# Sequence swaps in a minibinder against a viral rhodanese domain

The target is a rhodanese domain-containing protein from a viral metagenome.

Target sequence: MEWFIKKKSDNIQVGFENMKLAIENKYVIINTLPIDEQSCLIYSTIHANTEETIINNMLLKDEDNIIIIYGRNSTDKSPNIKCDQLKQLGFDKVYIYNGGLFEWLLLQNIYGESEFPTTINCKDLLIFREPTIKIP

Starting minibinder: GSSKVSEERKKELKEILESFGFNEDEIKEIFKLLDNEDVDLRVVGQRIIKLIKEKDQLDKEKIEKLIEIFHKILEEIEENQ

Folding the sequences together gives this model.
């Protein structure tokens, strides 16, 4: 309750059902993961290296776009920073999927890839720390 | 090292795992993973979900509560680094 009431900013948070709708309705989905962690994203997520171009085109066309931003997990503050930046540029409908990629992949594990799709095979996500095996 | 997860969060996790039908040995296994100094909550979550599926316990309300507890645990792990 208390942290729901005590806002750090005016940014609106959304849940995984909203992410499903965003995919279906082809809303703009961006991520704040590091550039070297773009191999497995929520389906329809814009890759970080194309984000600036896409955002600039939206500003030039003055379109009433819906943008959803997510990060690594619920403790990641970078989506709030990105959201504030986009609002300063004039975007009105910018929301944060608070659960992030962590929650999406848990739900994918429970309910399947069909219900919680990703852009590329994320089977390797669980082996991020796979040791390098040296053959003697 | 010391555990990065408080006894309060462990109690909450134990209660929800029991609601999924986990026995004492399964719960001890999960807590051993959780207390690892190099804890990876994705690995812990994967093991929990595998056990839930083996028990055919895909109750939406319980799963949502489990996810909520996972977010709280993530918060503690980050704060205690």

Every structure and outcome here is a computer prediction, with no laboratory measurement behind it.

## 1. L74V and E78L

The predicted effect of L74V with E78L is much weaker binding. In the parent sequence, L74 and E78 sit on the binder's fourth helix, the first against target N73 and F102, the second against target T75. The variant has no reliable bound structure, so either valine's shorter reach or the lost negative charge could be responsible.

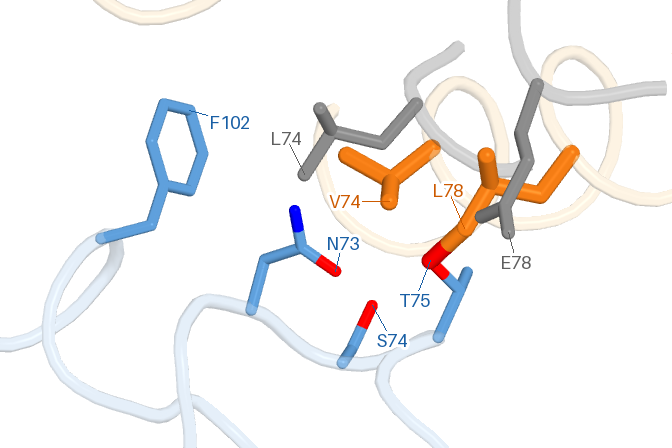
L74V and E78L near target N73, S74, T75 and F102, with old side chains gray, new ones orange and target residues blue. These views use one predicted model apiece and draw its polar contacts as dashes; some don't hold up in repeat predictions, and the text doesn't count them.

## 2. K53G and H71R

K53G with H71R is likely a major setback. K53, on the third helix, normally hydrogen-bonds to the backbone of target N109 and rests on I110. H71, on the fourth, hydrogen-bonds to target S74 and E103 beside G99. Glycine has no side chain and arginine may be too long for histidine's place, though the variant docks too uncertainly to tell.

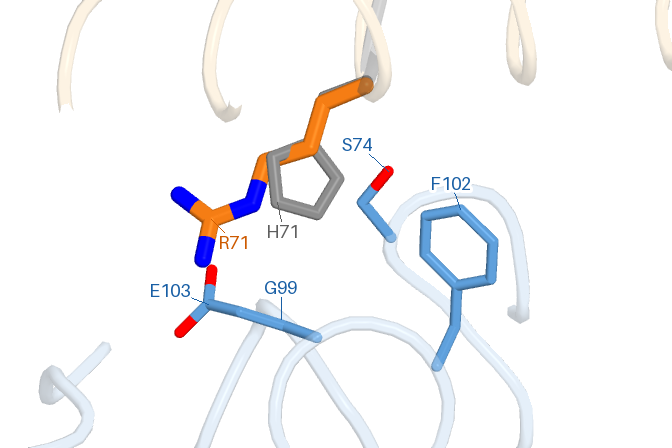
H71R laid onto the parent's pose, near target S74, G99, F102 and E103.

## 3. L58F and H71W

Given L58F and H71W, the variant is expected to fall far short of the parent sequence. Binder loop residue L58 only grazes target I110, whereas H71 fits closely against target S74 and G99. No convincing complex emerges; tryptophan may be too bulky to reproduce histidine's hydrogen bonds.

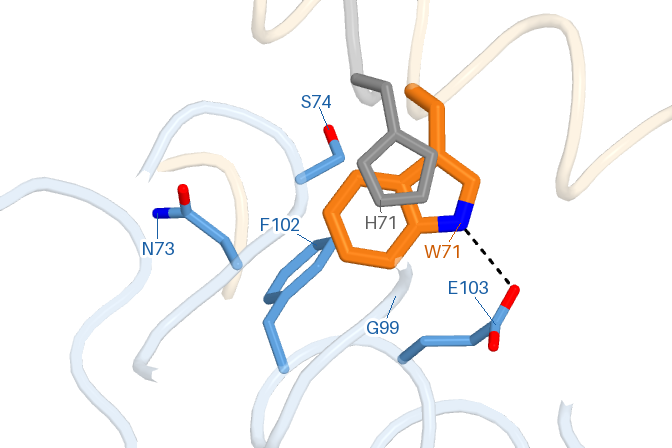
H71W near target N73, S74, G99, F102 and E103.

## 4. K60I and E78S

K60I and E78S in the binder are expected to lower affinity sharply. The contacts offer no explanation: position 60, on the fourth helix, still brushes target Y111, and position 78 still lies against target T75. Both swaps remove a charge, which might matter.

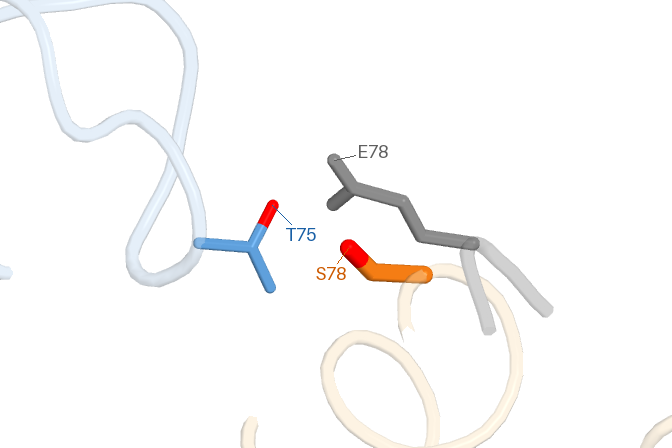
E78S beside target T75.

## 5. K53L and L74D

With K53L and L74D, the binder is predicted to bind far less strongly. Leucine cannot make K53's hydrogen bond to target N109, and aspartate puts a charge where L74 covers target F102's greasy ring. Either could explain why the variant finds no dependable placement.

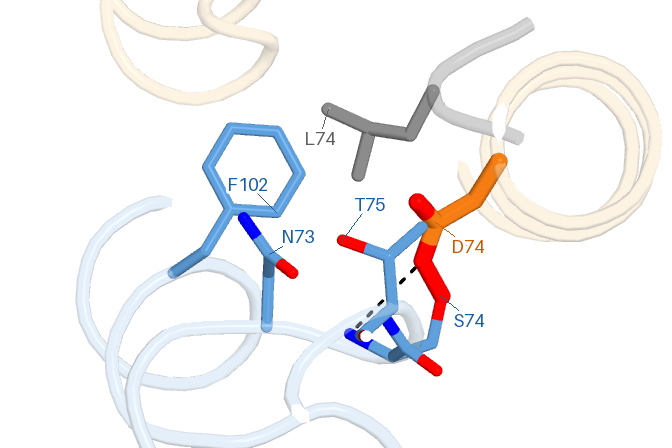
L74D near target N73, S74, T75 and F102.

## 6. Q46N and L58V

The Q46N and L58V pair boosts predicted affinity. On the third helix, Q46 leans on target L126, while the shorter asparagine hydrogen-bonds to target N109. In the binder's loop, valine lightly touches target Y111 as well as I110. Either change could help, and both carry forward into the new parent sequence.

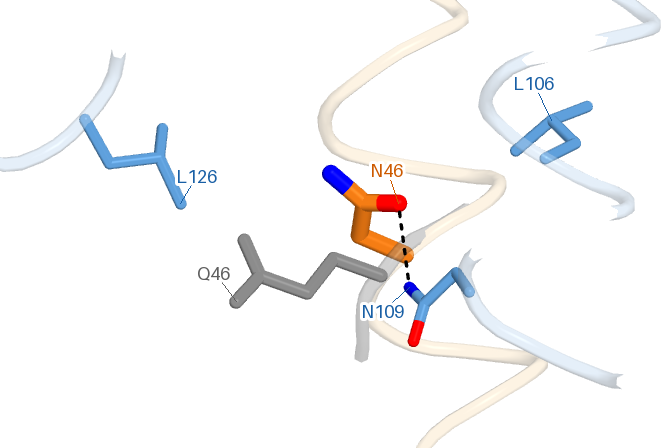
Q46N near target L106, N109 and L126.

## 7. L41R and K60I

The expected effect of L41R with K60I is a steep drop in binding. L41, on the third helix, normally rests on target F102, a hydrophobic contact that charged arginine may suit poorly. But no trustworthy complex forms, and K60I, near target Y111, also appears in variant 4, so it is a suspect too.

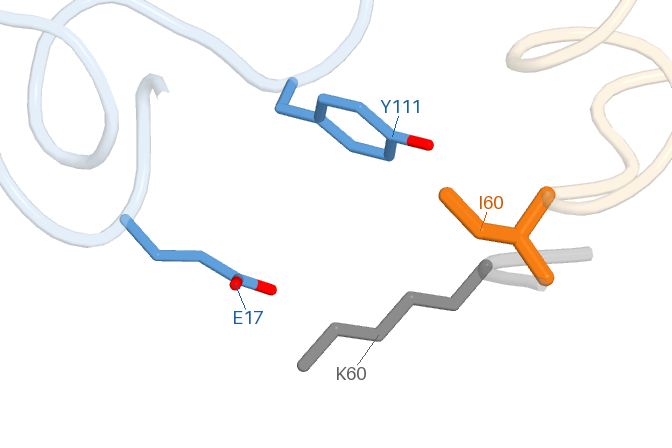
K60I near target E17 and Y111.

## 8. K53Y and H71Q

K53Y with H71Q is likely a large step backward. In the current parent, K53 hydrogen-bonds to both the backbone and side chain of target N109, while H71 bridges target S74 and E103. Both replacements can form hydrogen bonds, but perhaps with the wrong geometry; the variant's position on the target is unresolved.

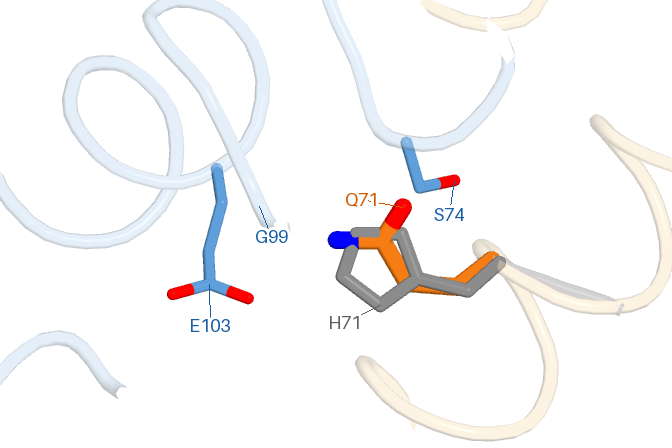
H71Q laid onto the parent's pose, near target S74, G99 and E103.

## 9. L41K and R42K

Given L41K and R42K, the variant is expected to trail the parent sequence badly. On the third helix, K42 keeps arginine's contact with target F102, but K41 hardly reaches that ring. Binder F70 also loses target L106. Together with variant 7, this suggests that a positive charge at position 41 is unwelcome.

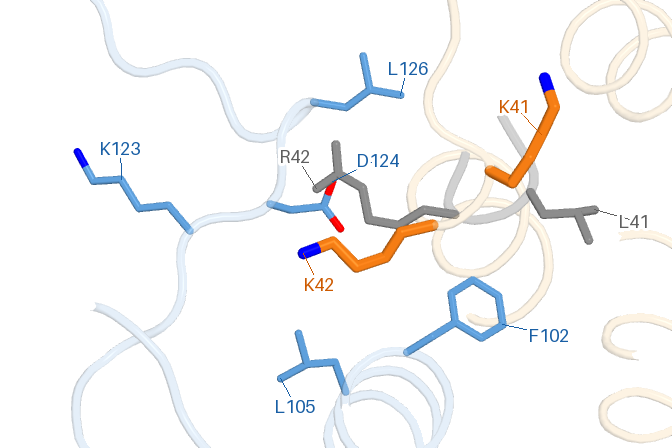
L41K and R42K near target F102, L105, K123, D124 and L126.

## 10. L41M and E75A

L41M and E75A are expected to raise affinity. Methionine, flexible and uncharged, keeps the hydrophobic contact with target F102, while binder position 75 on the fourth helix only skims target T75 before and after. Binder H71 gains contact with F102, though K53 slips off target I110. Better coverage of F102 may explain the gain, but neither swap is tested alone. Both join the parent sequence.

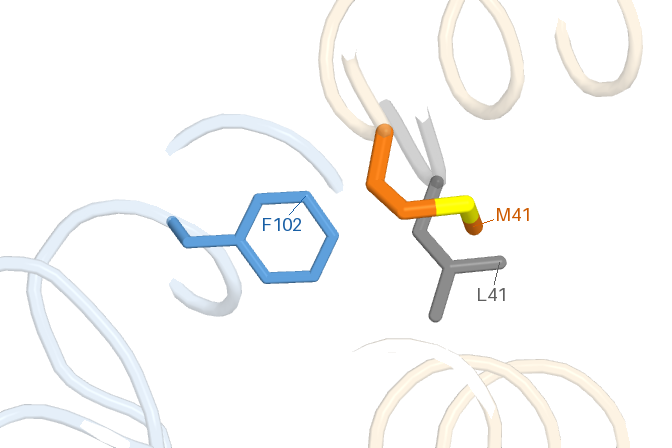
L41M beside target F102.

## 11. N46Q and E78D

With N46Q and E78D, the binder is predicted to bind about as strongly as before. Glutamine gives up the hydrogen bond to target N109 but stays against L126, so that bond appears dispensable. Aspartate preserves both the negative charge and the contact with target T75. The parent sequence stays as it is.

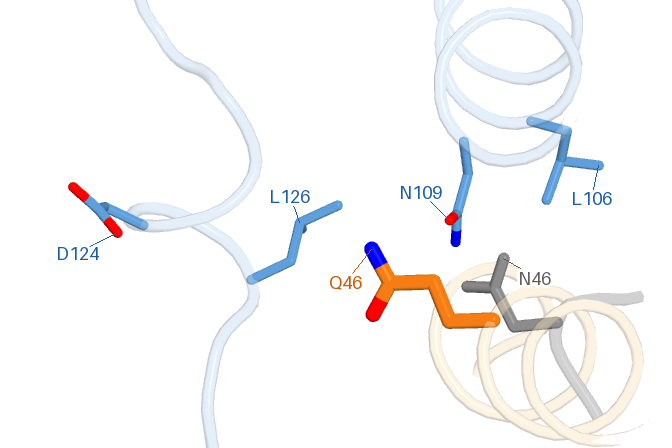
N46Q near target L106, N109, D124 and L126.

## 12. I67L and F70L

The I67L and F70L pair leaves predicted affinity roughly intact. On the fourth helix, L67 meets target E103 and L107 just as isoleucine does. L70 loses phenylalanine's contact with target F102 and only grazes L106, so a smaller hydrophobic residue seems tolerable here. Neither swap is kept.

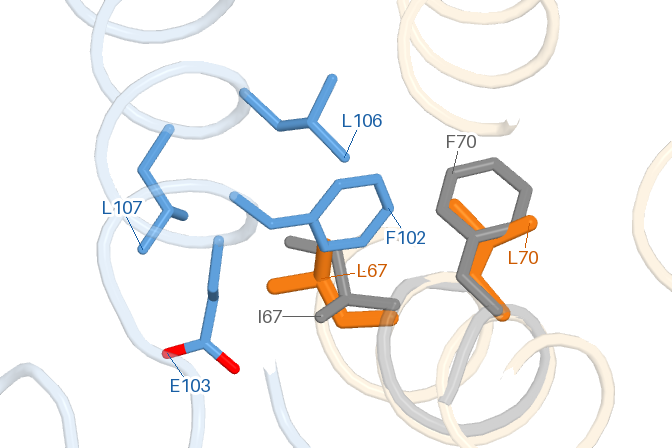
I67L and F70L near target F102, E103, L106 and L107.

## 13. I63Y and H71Q

The predicted effect of I63Y with H71Q is much weaker binding. Tyrosine, on the fourth helix, retains isoleucine's contact with target I110. Q71 hydrogen-bonds to target S74 and the backbones of S74 and G99, but loses E103. Binder E78 trades packing on target T75 for hydrogen bonds to N73 and T75, and K53 regains target I110. Losing the E103 bond may outweigh these additions, although tyrosine's bulk could also hurt.

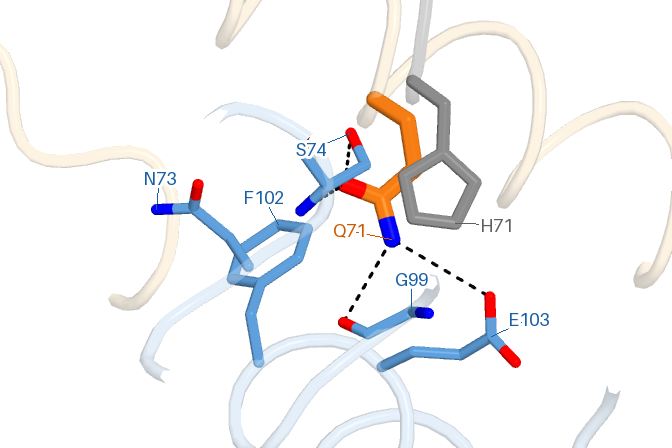
H71Q near target N73, S74, G99, F102 and E103.

## 14. E64K and F70W

E64K with F70W is likely a serious setback. On the fourth helix, lysine replaces an unfavorable pairing of negative charges with a salt bridge to target E17, but loses contact with F16. W70 keeps target F102 and loses L106. The whole binder shifts, separating M41 from target F102, N46 from N109 and H71 from G99. The larger ring may be forcing that movement.

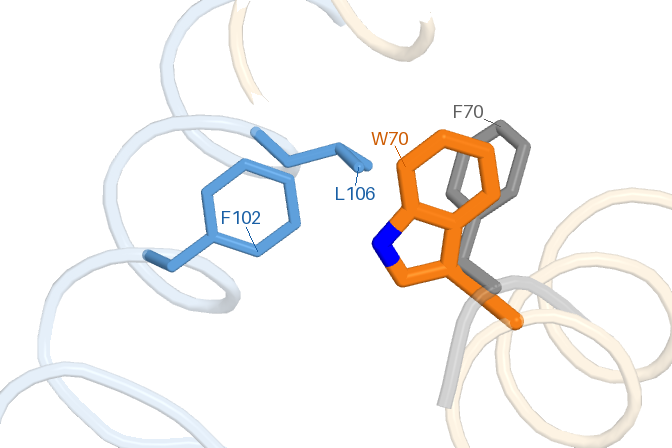
F70W near target F102 and L106.

## 15. D38E and E78D

Given D38E and E78D, the variant is expected to roughly match the parent sequence. Binder loop position 38 makes no lasting target contact with either residue, and D78 again rests on target T75. Both swaps conserve charge, and neither carries forward.

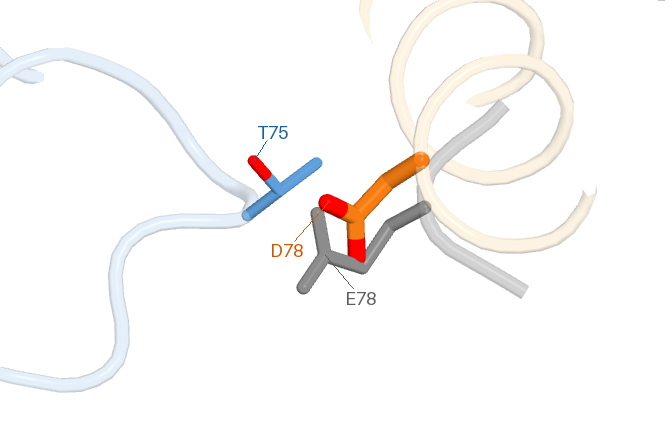
E78D beside target T75.

## 16. N46R and E64A

N46R and E64A are expected to leave affinity about the same. Arginine stays against target L126 without the hydrogen bond to N109. Alanine removes the like-charge pairing with target E17, along with the contact on F16. Binder K53 also loses its bond to target N109's side chain, and H71 leaves F102. Gains and losses may cancel, and the parent sequence stands.

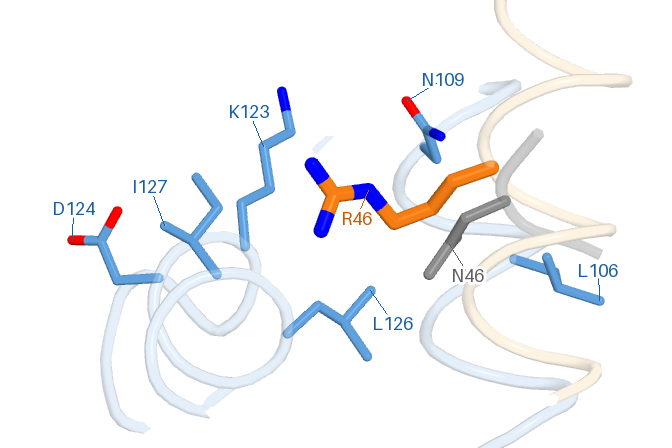
N46R near target L106, N109, K123, D124, L126 and I127.

## The final design

The best design is variant 10, which carries L41M, Q46N, L58V and E75A and is predicted to bind far better than the start, with a confidently modelled interface.

Final sequence: GSSKVSEERKKELKEILESFGFNEDEIKEIFKLLDNEDVDMRVVGNRIIKLIKEKDQVDKEKIEKLIEIFHKILAEIEENQ

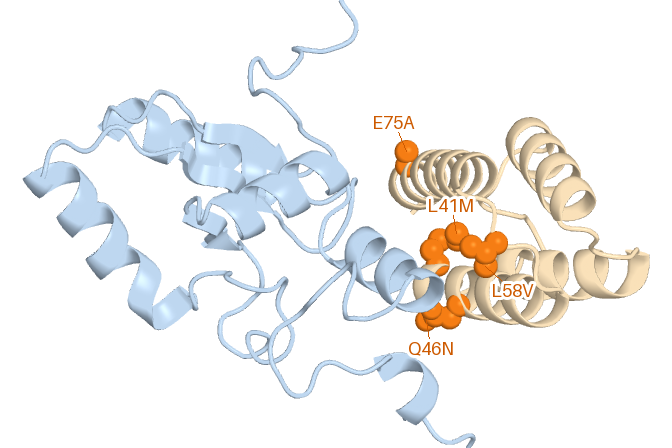
The final complex, with the target pale blue, the binder pale orange and side chains that differ from the start as orange spheres.

## What this target wants

The predictions favor hydrophobic coverage of target F102, L106, L107 and I110. Binder M41, R42, F70 and L74 surround F102, I67 meets L107, and I49, V58 and I63 cover I110. Position 41 does best with an uncharged, greasy side chain, and position 74 with its original leucine. Leucine appears acceptable at 67 and 70.

The favored polar anchors are binder H71, bonding to target S74 and E103, and binder K53, bonding to target N109. Every variant replacing either is predicted to bind far worse, though each includes a second swap. Binder position 78 seems to prefer an acid, either glutamate or aspartate, while position 46 accepts asparagine, glutamine or arginine.

The models argue against positive charge at binder position 41, valine or aspartate at 74, isoleucine at 60 and tryptophan at 70, with the same caution about paired swaps. A new salt bridge or extra hydrogen bonds may count for little if the existing fit is disturbed.